# Designing a nanobody against RNA 2',3'-cyclic phosphodiesterase

The target, RNA 2',3'-cyclic phosphodiesterase from Pseudomonadota: MKCFIGLPAAPSVINKLVDAQDRALSFDAGARPVPKENFHLTLAFIGEIEPDKARLIAQLLPLTTDFNGKSWLIDNSGLFIRPQVAWVGGSASPEIEHLARESREILDRLHISYDKGRFKPHITILRKSHLAEPVIQHPFEWPILRPRIFESRLNSDGRREYVPL

The starting nanobody, numbered sequentially along the chain: QVQLQESGGGLVQAGGSLRLSCAASGTISNIDMMGWYRQAPGKEREFVAAILSDGSTQYADSVKGRFTISRDNAKNTVYLQMNSLKPEDTAVYYCAVELVFGTISEDIRYWGQGTQVTVSS

Here is the predicted structure of the unmutated complex.
């Protein structure tokens, strides 16, 4: 099963992300909006793993640090040019960096392969994007929820969905 | 950039067969999914079939048993063998490929330009 460790979008942030997405589309009409149910922040990208290992990760993630009541200030936007991904984010968050490290430590302890590249925290809002304009007019807080392991699967309509395990 | 070259569309009588192909080229690595979608006039684009990186396949119920998806990993090419074609299969068929960008933890879908399939009664 194809998996990643990530932070779900809190209900309170969904409309703010949709607003940023709508503003970005006004500058970039050919881009494809990310469905609101798919908003997330990836902490560690795993890829294909055995279901038994995914269950072990799910059992260990509740032991990560609980940052309940903390948030990440979203005040920035940008583009990853090669994948054509428009994103929103902010200055470094010690809490999110800590959760990314704890997530990688779990994977290392279980001998599970994952992408070891530099951690670049972001929330994807558009695909096929050429966004060149900033889209955050009013900074908002991203509530830091507990990490979850997600299965990335193709649903019956052939659309990508992210299902927490 | 990723480029998708579709071929094999055309006009065929009901009960006939066609084979679509789609070659992926450009800056491609770590292909996660190759698939086919279709759009009939006045309708939304719908899923037809996909083959995933683990070799598993998925089919829409409307084509199950009539269509077969396969891939050639060496050529980065996906095929759709369409048998027992019906007038309802008339559509523009689009190739889709998903690439994994692990450094930014993104799966990115790319689309072809489409190839017309017309099934006459």

All structures and outcomes here are model-based predictions, and none has been tested experimentally.

## The CDR3 loop

Problem: The starting nanobody is the first template, the best design so far. Its Ile108 rests against target Pro83 and Val85. Is changing isoleucine 108 to valine likely to make the binder stickier?

Solution: Yes, likely stickier, and this variant becomes the template. Val108 keeps only the Pro83 contact. A smaller side chain may fit more easily, though the contacts alone do not explain the gain.

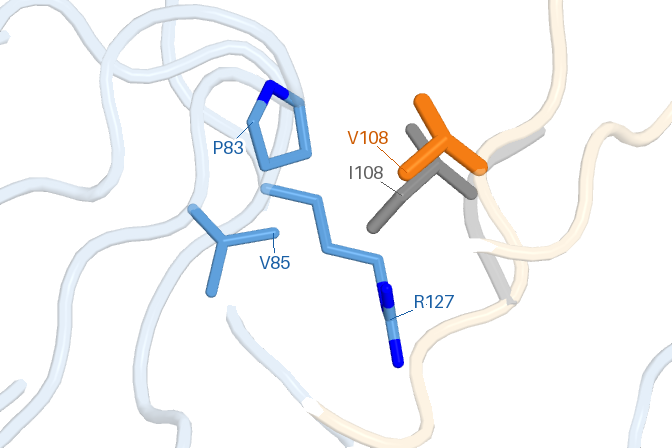
Isoleucine 108 to valine, with the old side chain gray, the new one orange, and target Pro83, Val85 and Arg127 blue. Dashes in these pictures mark polar contacts in a single prediction; only those that persist from model to model count as bonds in the text.

Problem: Binder Asp107 forms a salt bridge with target Lys2 and a backbone hydrogen bond to Arg127. Is aspartate 107 to asparagine an improvement or a regression in predicted binding?

Solution: Neither; it performs on par, and the template stays. The backbone bond survives, and binder Ser53 gains a hydrogen bond to Lys2, perhaps offsetting the lost salt bridge.

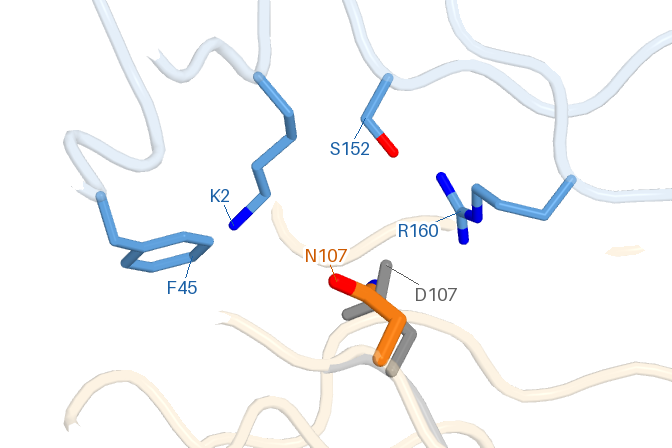
Aspartate 107 to asparagine, with target Lys2, Phe45 and Arg160.

Problem: Binder Ser105 lies against target Thr42 and Phe45, hydrogen-bonding to the threonine. Does serine 105 to arginine enhance predicted affinity?

Solution: No, it is diminished. Arginine reaches target Phe119 and the Leu43 backbone but gives up the Thr42 hydrogen bond. Such a long, charged side chain may be costly to bury here.

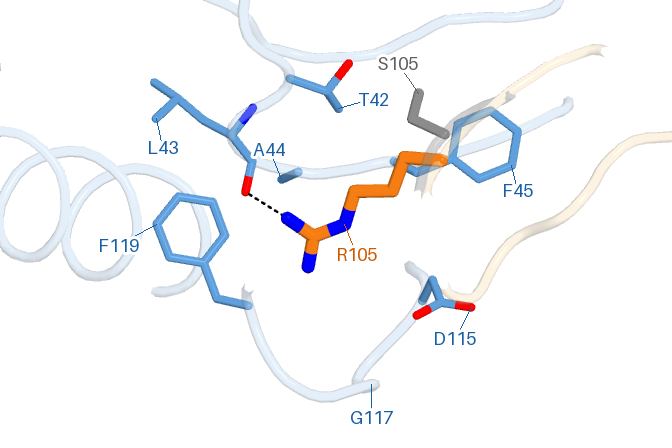
Serine 105 to arginine, with target Thr42, Leu43, Phe45 and Phe119.

Problem: Binder Arg109 hydrogen-bonds to the backbone of target Gly158. Evaluate arginine 109 to leucine: is the predicted binder better, worse or equivalent?

Solution: Much worse, with no reliable placement on the target. Leucine's side chain cannot donate a hydrogen bond, which suggests that this polar link helps anchor the loop.

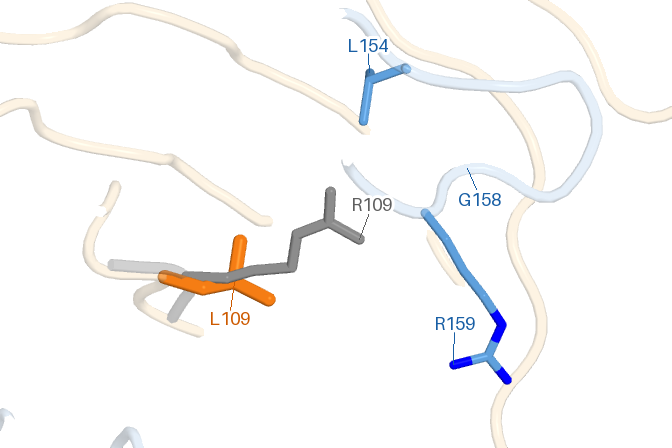
Arginine 109 to leucine, with target Leu154, Gly158 and Arg159.

Problem: Binder Phe101 leans on target Pro83. For predicted binding, is phenylalanine 101 to leucine an upgrade or a downgrade?

Solution: A downgrade. Leucine still touches Pro83, but a flat aromatic ring probably sits better against proline than a branched chain does.

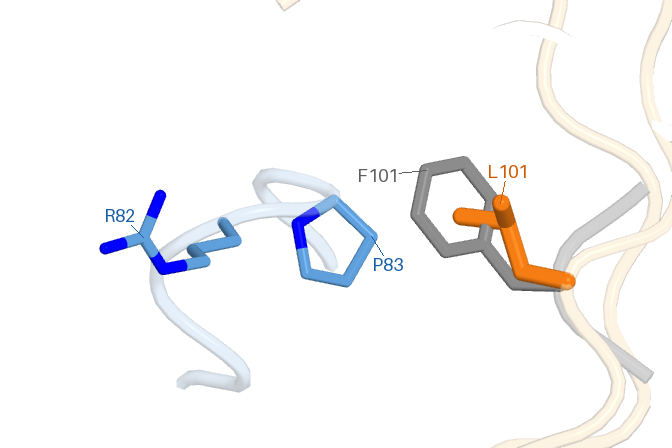
Phenylalanine 101 to leucine, with target Arg82 and Pro83.

## CDR3 with the neighbouring loops

Problem: In CDR2, Gln58 grazes target Leu154 and Asn155, while binder Ser105 contacts target Thr42 and Phe45. Would you expect glutamine 58 to phenylalanine, with serine 105 to phenylalanine, to destabilise the complex?

Solution: Yes, it is likely destabilised. Phe58 only brushes Leu154, and Phe105 reaches target Phe119 but cannot hydrogen-bond to Thr42. The loss echoes Arg105, though either substitution could be responsible.

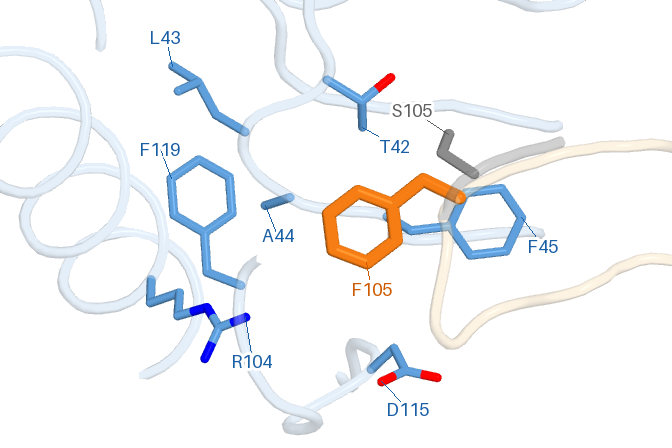
Serine 105 to phenylalanine, with target Thr42, Phe45 and Phe119.

Problem: Ser53 in CDR2 just reaches target Glu48, and binder Phe101 rests on target Pro83. Is serine 53 to arginine, with phenylalanine 101 to leucine, likely to make the binder stickier?

Solution: No, likely far less sticky. Arg53 finds no stable partner, Leu101 stays on Pro83, and binder Glu106 and Val108 lose packing. Leu101 alone costs less, so the arginine probably adds to the damage.

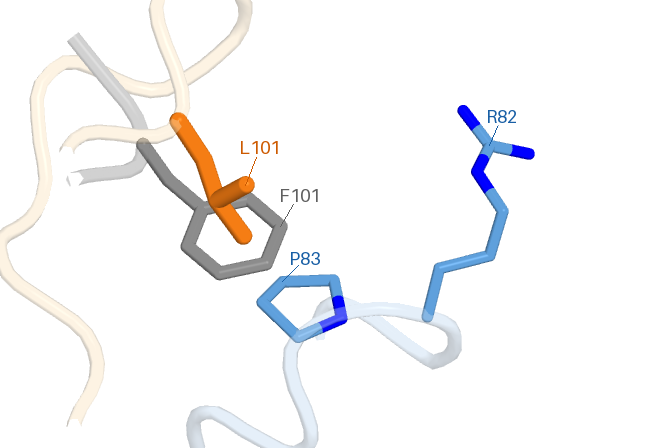
Phenylalanine 101 to leucine, with target Arg82 and Pro83.

Problem: Asp32 in CDR1 pairs with target Lys2 and Arg160, close to the like-charged Glu48; binder Val108 touches target Pro83. Is aspartate 32 to tryptophan, with valine 108 to glutamate, a predicted improvement or regression?

Solution: A large regression, leaving no dependable binding arrangement. Bulk at a polar site and charge at a nonpolar one are both plausible causes.

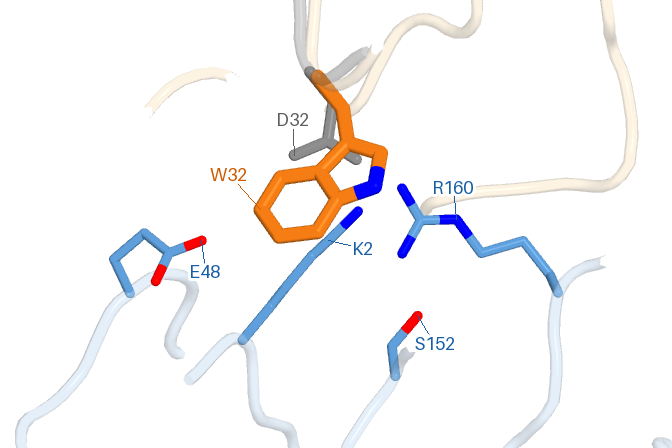
Aspartate 32 to tryptophan, laid onto the template's pose, with target Lys2, Glu48 and Arg160.

## Around the tip of CDR3

Problem: Binder Val100 sits against target Phe45, and binder Gly102 skims target Phe45 and Asp115. Does valine 100 to glycine, with glycine 102 to glutamate, enhance predicted affinity?

Solution: No, it is greatly diminished. Gly100 holds no steady contact, Glu102 presses against Phe45 and Asp115, and binder Asp32 loses its salt bridge to target Arg160. Lost hydrophobic packing and an acid beside an acid may both contribute.

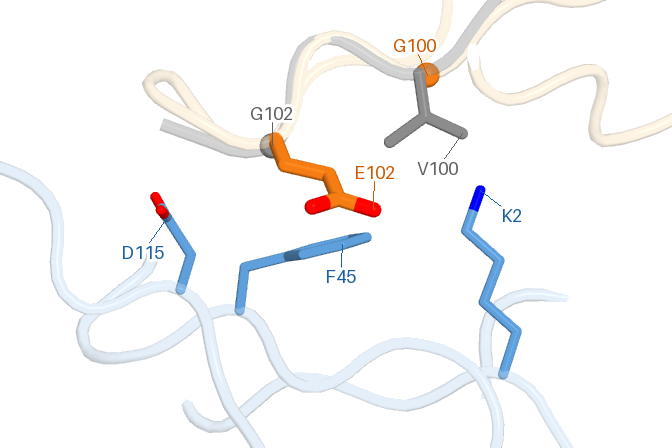
Valine 100 to glycine and glycine 102 to glutamate, with target Phe45 and Asp115.

Problem: Binder Ile104 nestles against target Phe80 and Pro83, while binder Tyr110 hardly meets target Arg82. Evaluate isoleucine 104 to glutamate with tyrosine 110 to glutamate: better, worse or equivalent in predicted binding?

Solution: Far worse. Glu110 gains a salt bridge with target Lys128, but Glu104 merely grazes target His122, and binder Val108 leaves Pro83. Abandoning this hydrophobic patch probably outweighs the new ion pair.

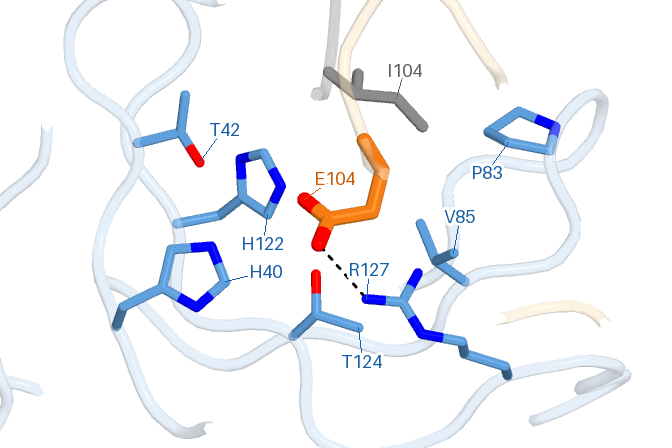
Isoleucine 104 to glutamate, with target Pro83, Val85 and His122.

Problem: Binder Gly102 lies lightly by target Phe45 and Asp115; binder Ser105 contacts target Thr42 and Phe45. Is glycine 102 to arginine, with serine 105 to histidine, a predicted upgrade or downgrade?

Solution: An upgrade, and both substitutions enter the template. Arg102 covers Phe45, His105 fits against Thr42 and Phe45, and framework Phe47 gains target Leu154. Histidine's compact polar ring may fill the site without overcrowding it, but the credit cannot be divided.

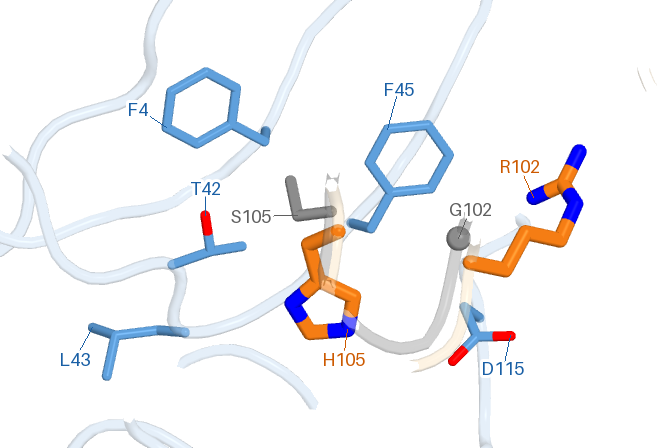
Glycine 102 to arginine and serine 105 to histidine, with target Thr42, Phe45 and Asp115.

## The target's Leu154 and Lys2 region

Problem: Ala50 in CDR2 makes only glancing contact with target Leu154. Would you expect alanine 50 to isoleucine to destabilise the complex?

Solution: Yes, likely severely. Ile50 packs against Leu154, but binder Phe47 and Gln58 lose interactions with that residue, and binder Asp32 loses its bridge to target Arg160. The larger side chain seems to wedge the surfaces apart.

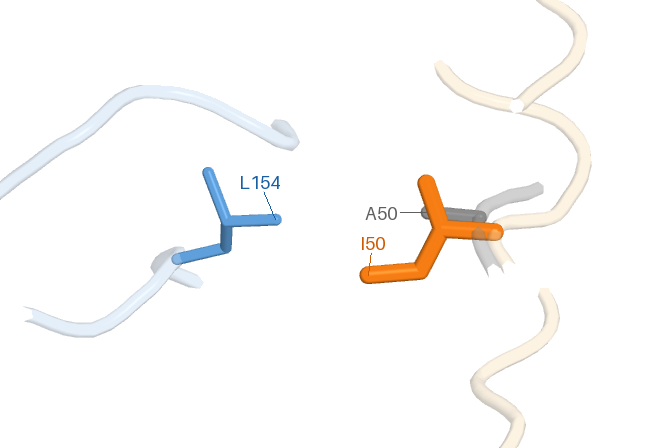
Alanine 50 to isoleucine, with target Leu154.

Problem: Binder Gln58 now lies against target Leu154 and hydrogen-bonds to its backbone; binder Phe101 touches target Pro83. Is glutamine 58 to lysine, with phenylalanine 101 to tyrosine, likely to make the binder stickier?

Solution: No, likely unchanged, so the template stays. Both new residues reproduce the old contacts, presumably because lysine still donates a hydrogen bond and tyrosine still offers a ring.

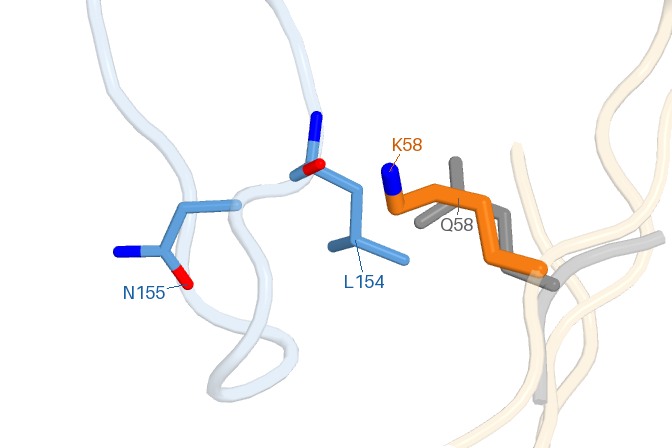
Glutamine 58 to lysine, with target Leu154 and Asn155.

Problem: Binder Asp32 bridges target Lys2 and Arg160, and binder Arg102 covers target Phe45. Is aspartate 32 to glutamine, with arginine 102 to lysine, a predicted improvement or regression?

Solution: An improvement, and this pair is carried forward. Gln32 hydrogen-bonds to Lys2, and Lys102 touches both Phe45 and target Asp115. Binder Thr103 gains contacts with target Asp115 and Gly117, and binder His105 with target Phe4. A better-seated loop may outweigh the salt bridges lost at binder positions 32 and 107, though neither substitution is isolated.

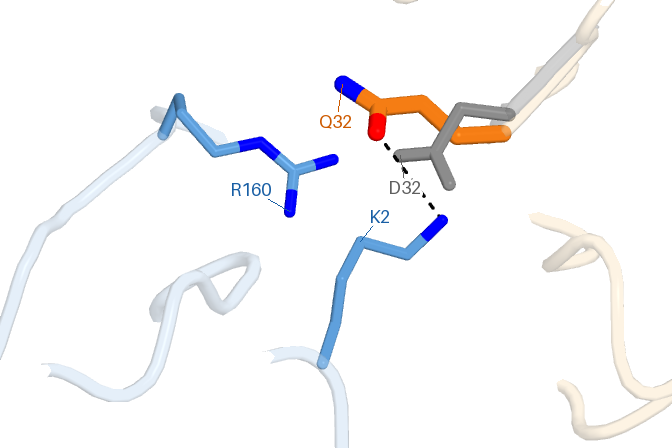
Aspartate 32 to glutamine, with target Lys2 and Arg160.

Problem: Binder Glu98 pairs with target Arg160, and binder Phe101 rests on target Arg82 and Pro83. Does glutamate 98 to proline, with phenylalanine 101 to tyrosine, enhance predicted affinity?

Solution: No, it falls sharply, and the variant cannot be positioned with confidence. Tyr101 is tolerated alongside Lys58, so suspicion falls on proline, which removes the charge and constrains the backbone at the base of CDR3.

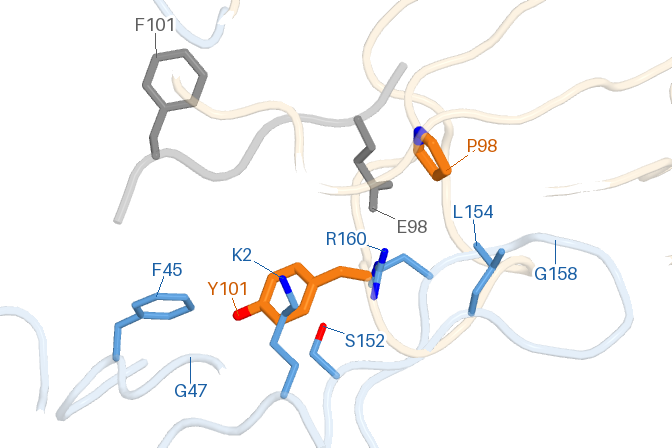
Glutamate 98 to proline and phenylalanine 101 to tyrosine, laid onto the template's pose, with target Lys2, Phe45 and Arg160.

Problem: Leu52 in CDR2 just brushes target Leu154. Evaluate leucine 52 to aspartate: is the predicted binder better, worse or equivalent?

Solution: Worse. Asp52 forms a salt bridge with target Lys2, but binder Thr103 and His105 lose their recently gained contacts. The new attraction may pull the nanobody out of its better fit.

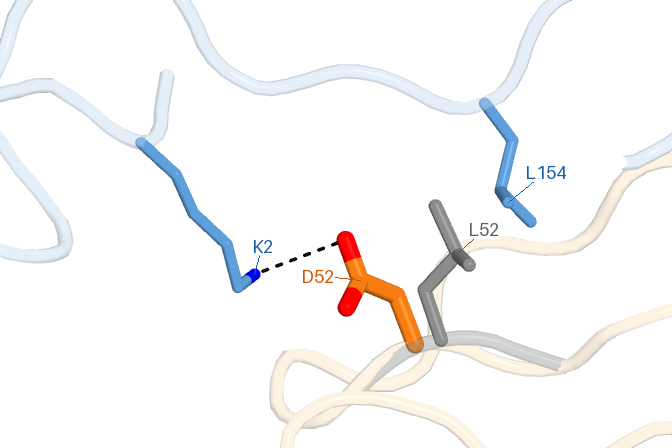
Leucine 52 to aspartate, with target Lys2 and Leu154.

## CDR3 and the target's charged residues

Problem: Binder Asp107 contacts target Arg127, Arg160 and Tyr162; binder Val108 touches target Pro83. Is aspartate 107 to glutamate, with valine 108 to isoleucine, a predicted upgrade or downgrade?

Solution: A downgrade. Glu107 adds a salt bridge to Arg160 and a hydrogen bond to target Ser152, yet binder Lys102 and Thr103 let go of target Asp115. Ile108 stays on Pro83 but reverses an earlier gain, which may explain part of the drop.

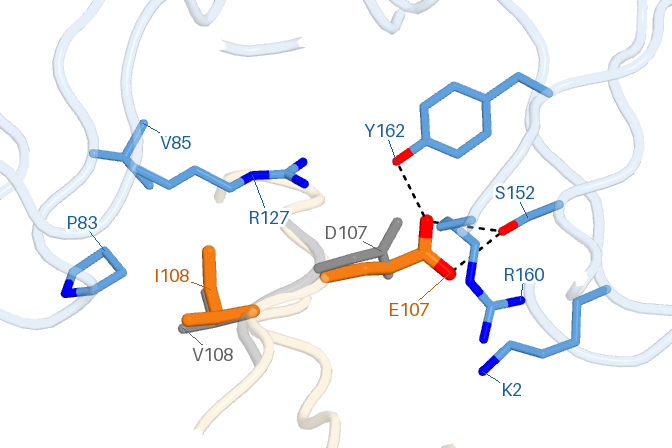
Aspartate 107 to glutamate and valine 108 to isoleucine, with target Pro83, Ser152, Arg160 and Tyr162.

Problem: Binder Lys102 touches target Phe45 and Asp115, while binder Thr103 hydrogen-bonds to Asp115 and meets target Gly117. Would you expect lysine 102 to proline, with threonine 103 to glutamate, to destabilise the complex?

Solution: Yes, it is likely destabilised. Pro102 keeps the packing, but Glu103 switches to a salt bridge with target Arg82, and binder His105 loses its Phe4 contact and a hydrogen bond to target Thr42. Either substitution may unsettle the loop tip.

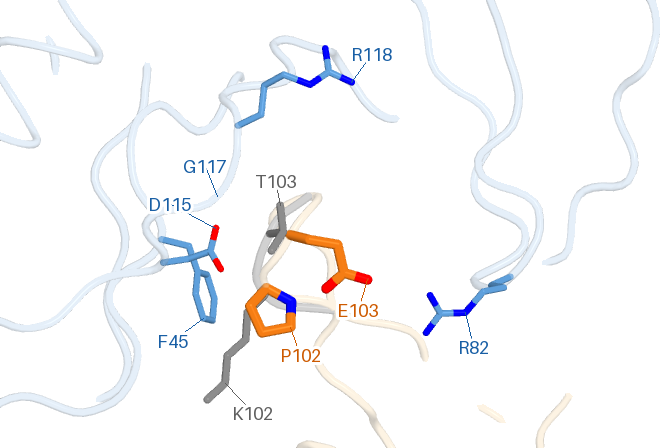
Lysine 102 to proline and threonine 103 to glutamate, with target Phe45, Arg82 and Asp115.

## What this target wants from a binder

The best design carries Gln32, Lys102, His105 and Val108. It has a confidently modelled interface and is predicted to bind far better than the start.

Its sequence: QVQLQESGGGLVQAGGSLRLSCAASGTISNIQMMGWYRQAPGKEREFVAAILSDGSTQYADSVKGRFTISRDNAKNTVYLQMNSLKPEDTAVYYCAVELVFKTIHEDVRYWGQGTQVTVSS

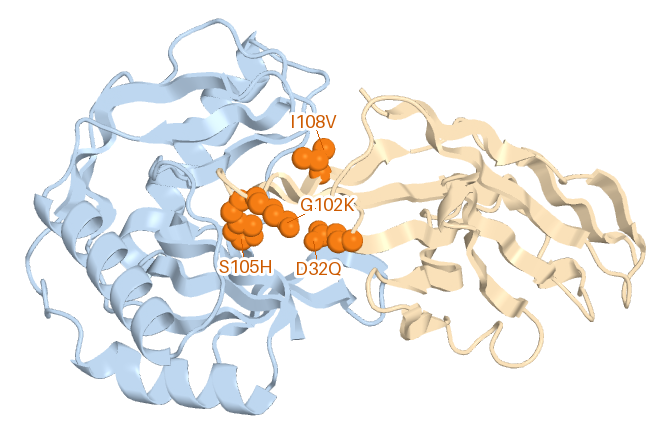
The final complex, with the target pale blue, the binder pale orange, and side chains that differ from the start as orange spheres.

The predictions favor an interface carried by CDR3. Its nonpolar side needs Val100 against target Phe45, an aromatic ring at 101, and Ile104 and Val108 around target Pro83. At the tip, the preferred combination is lysine at 102, threonine at 103 beside target Asp115, and histidine at 105 against target Phe4, Thr42 and Phe45.

The favored polar anchors are binder Glu98 with target Arg160 and binder Arg109 with the target's Gly158 backbone. Binder Glu106, never varied, bonds to target His122, Thr124 and Arg127. Outside CDR3, framework Tyr37 and Phe47 meet the target around Gly158, and the models favor a small residue at 50 and hydrogen-bond donors at 32 and 58.

They disfavor bulk at 50 and 53, arginine at 105, probably proline at 98 and acids on the hydrophobic patch, and new salt bridges that come at the expense of the loop's fit.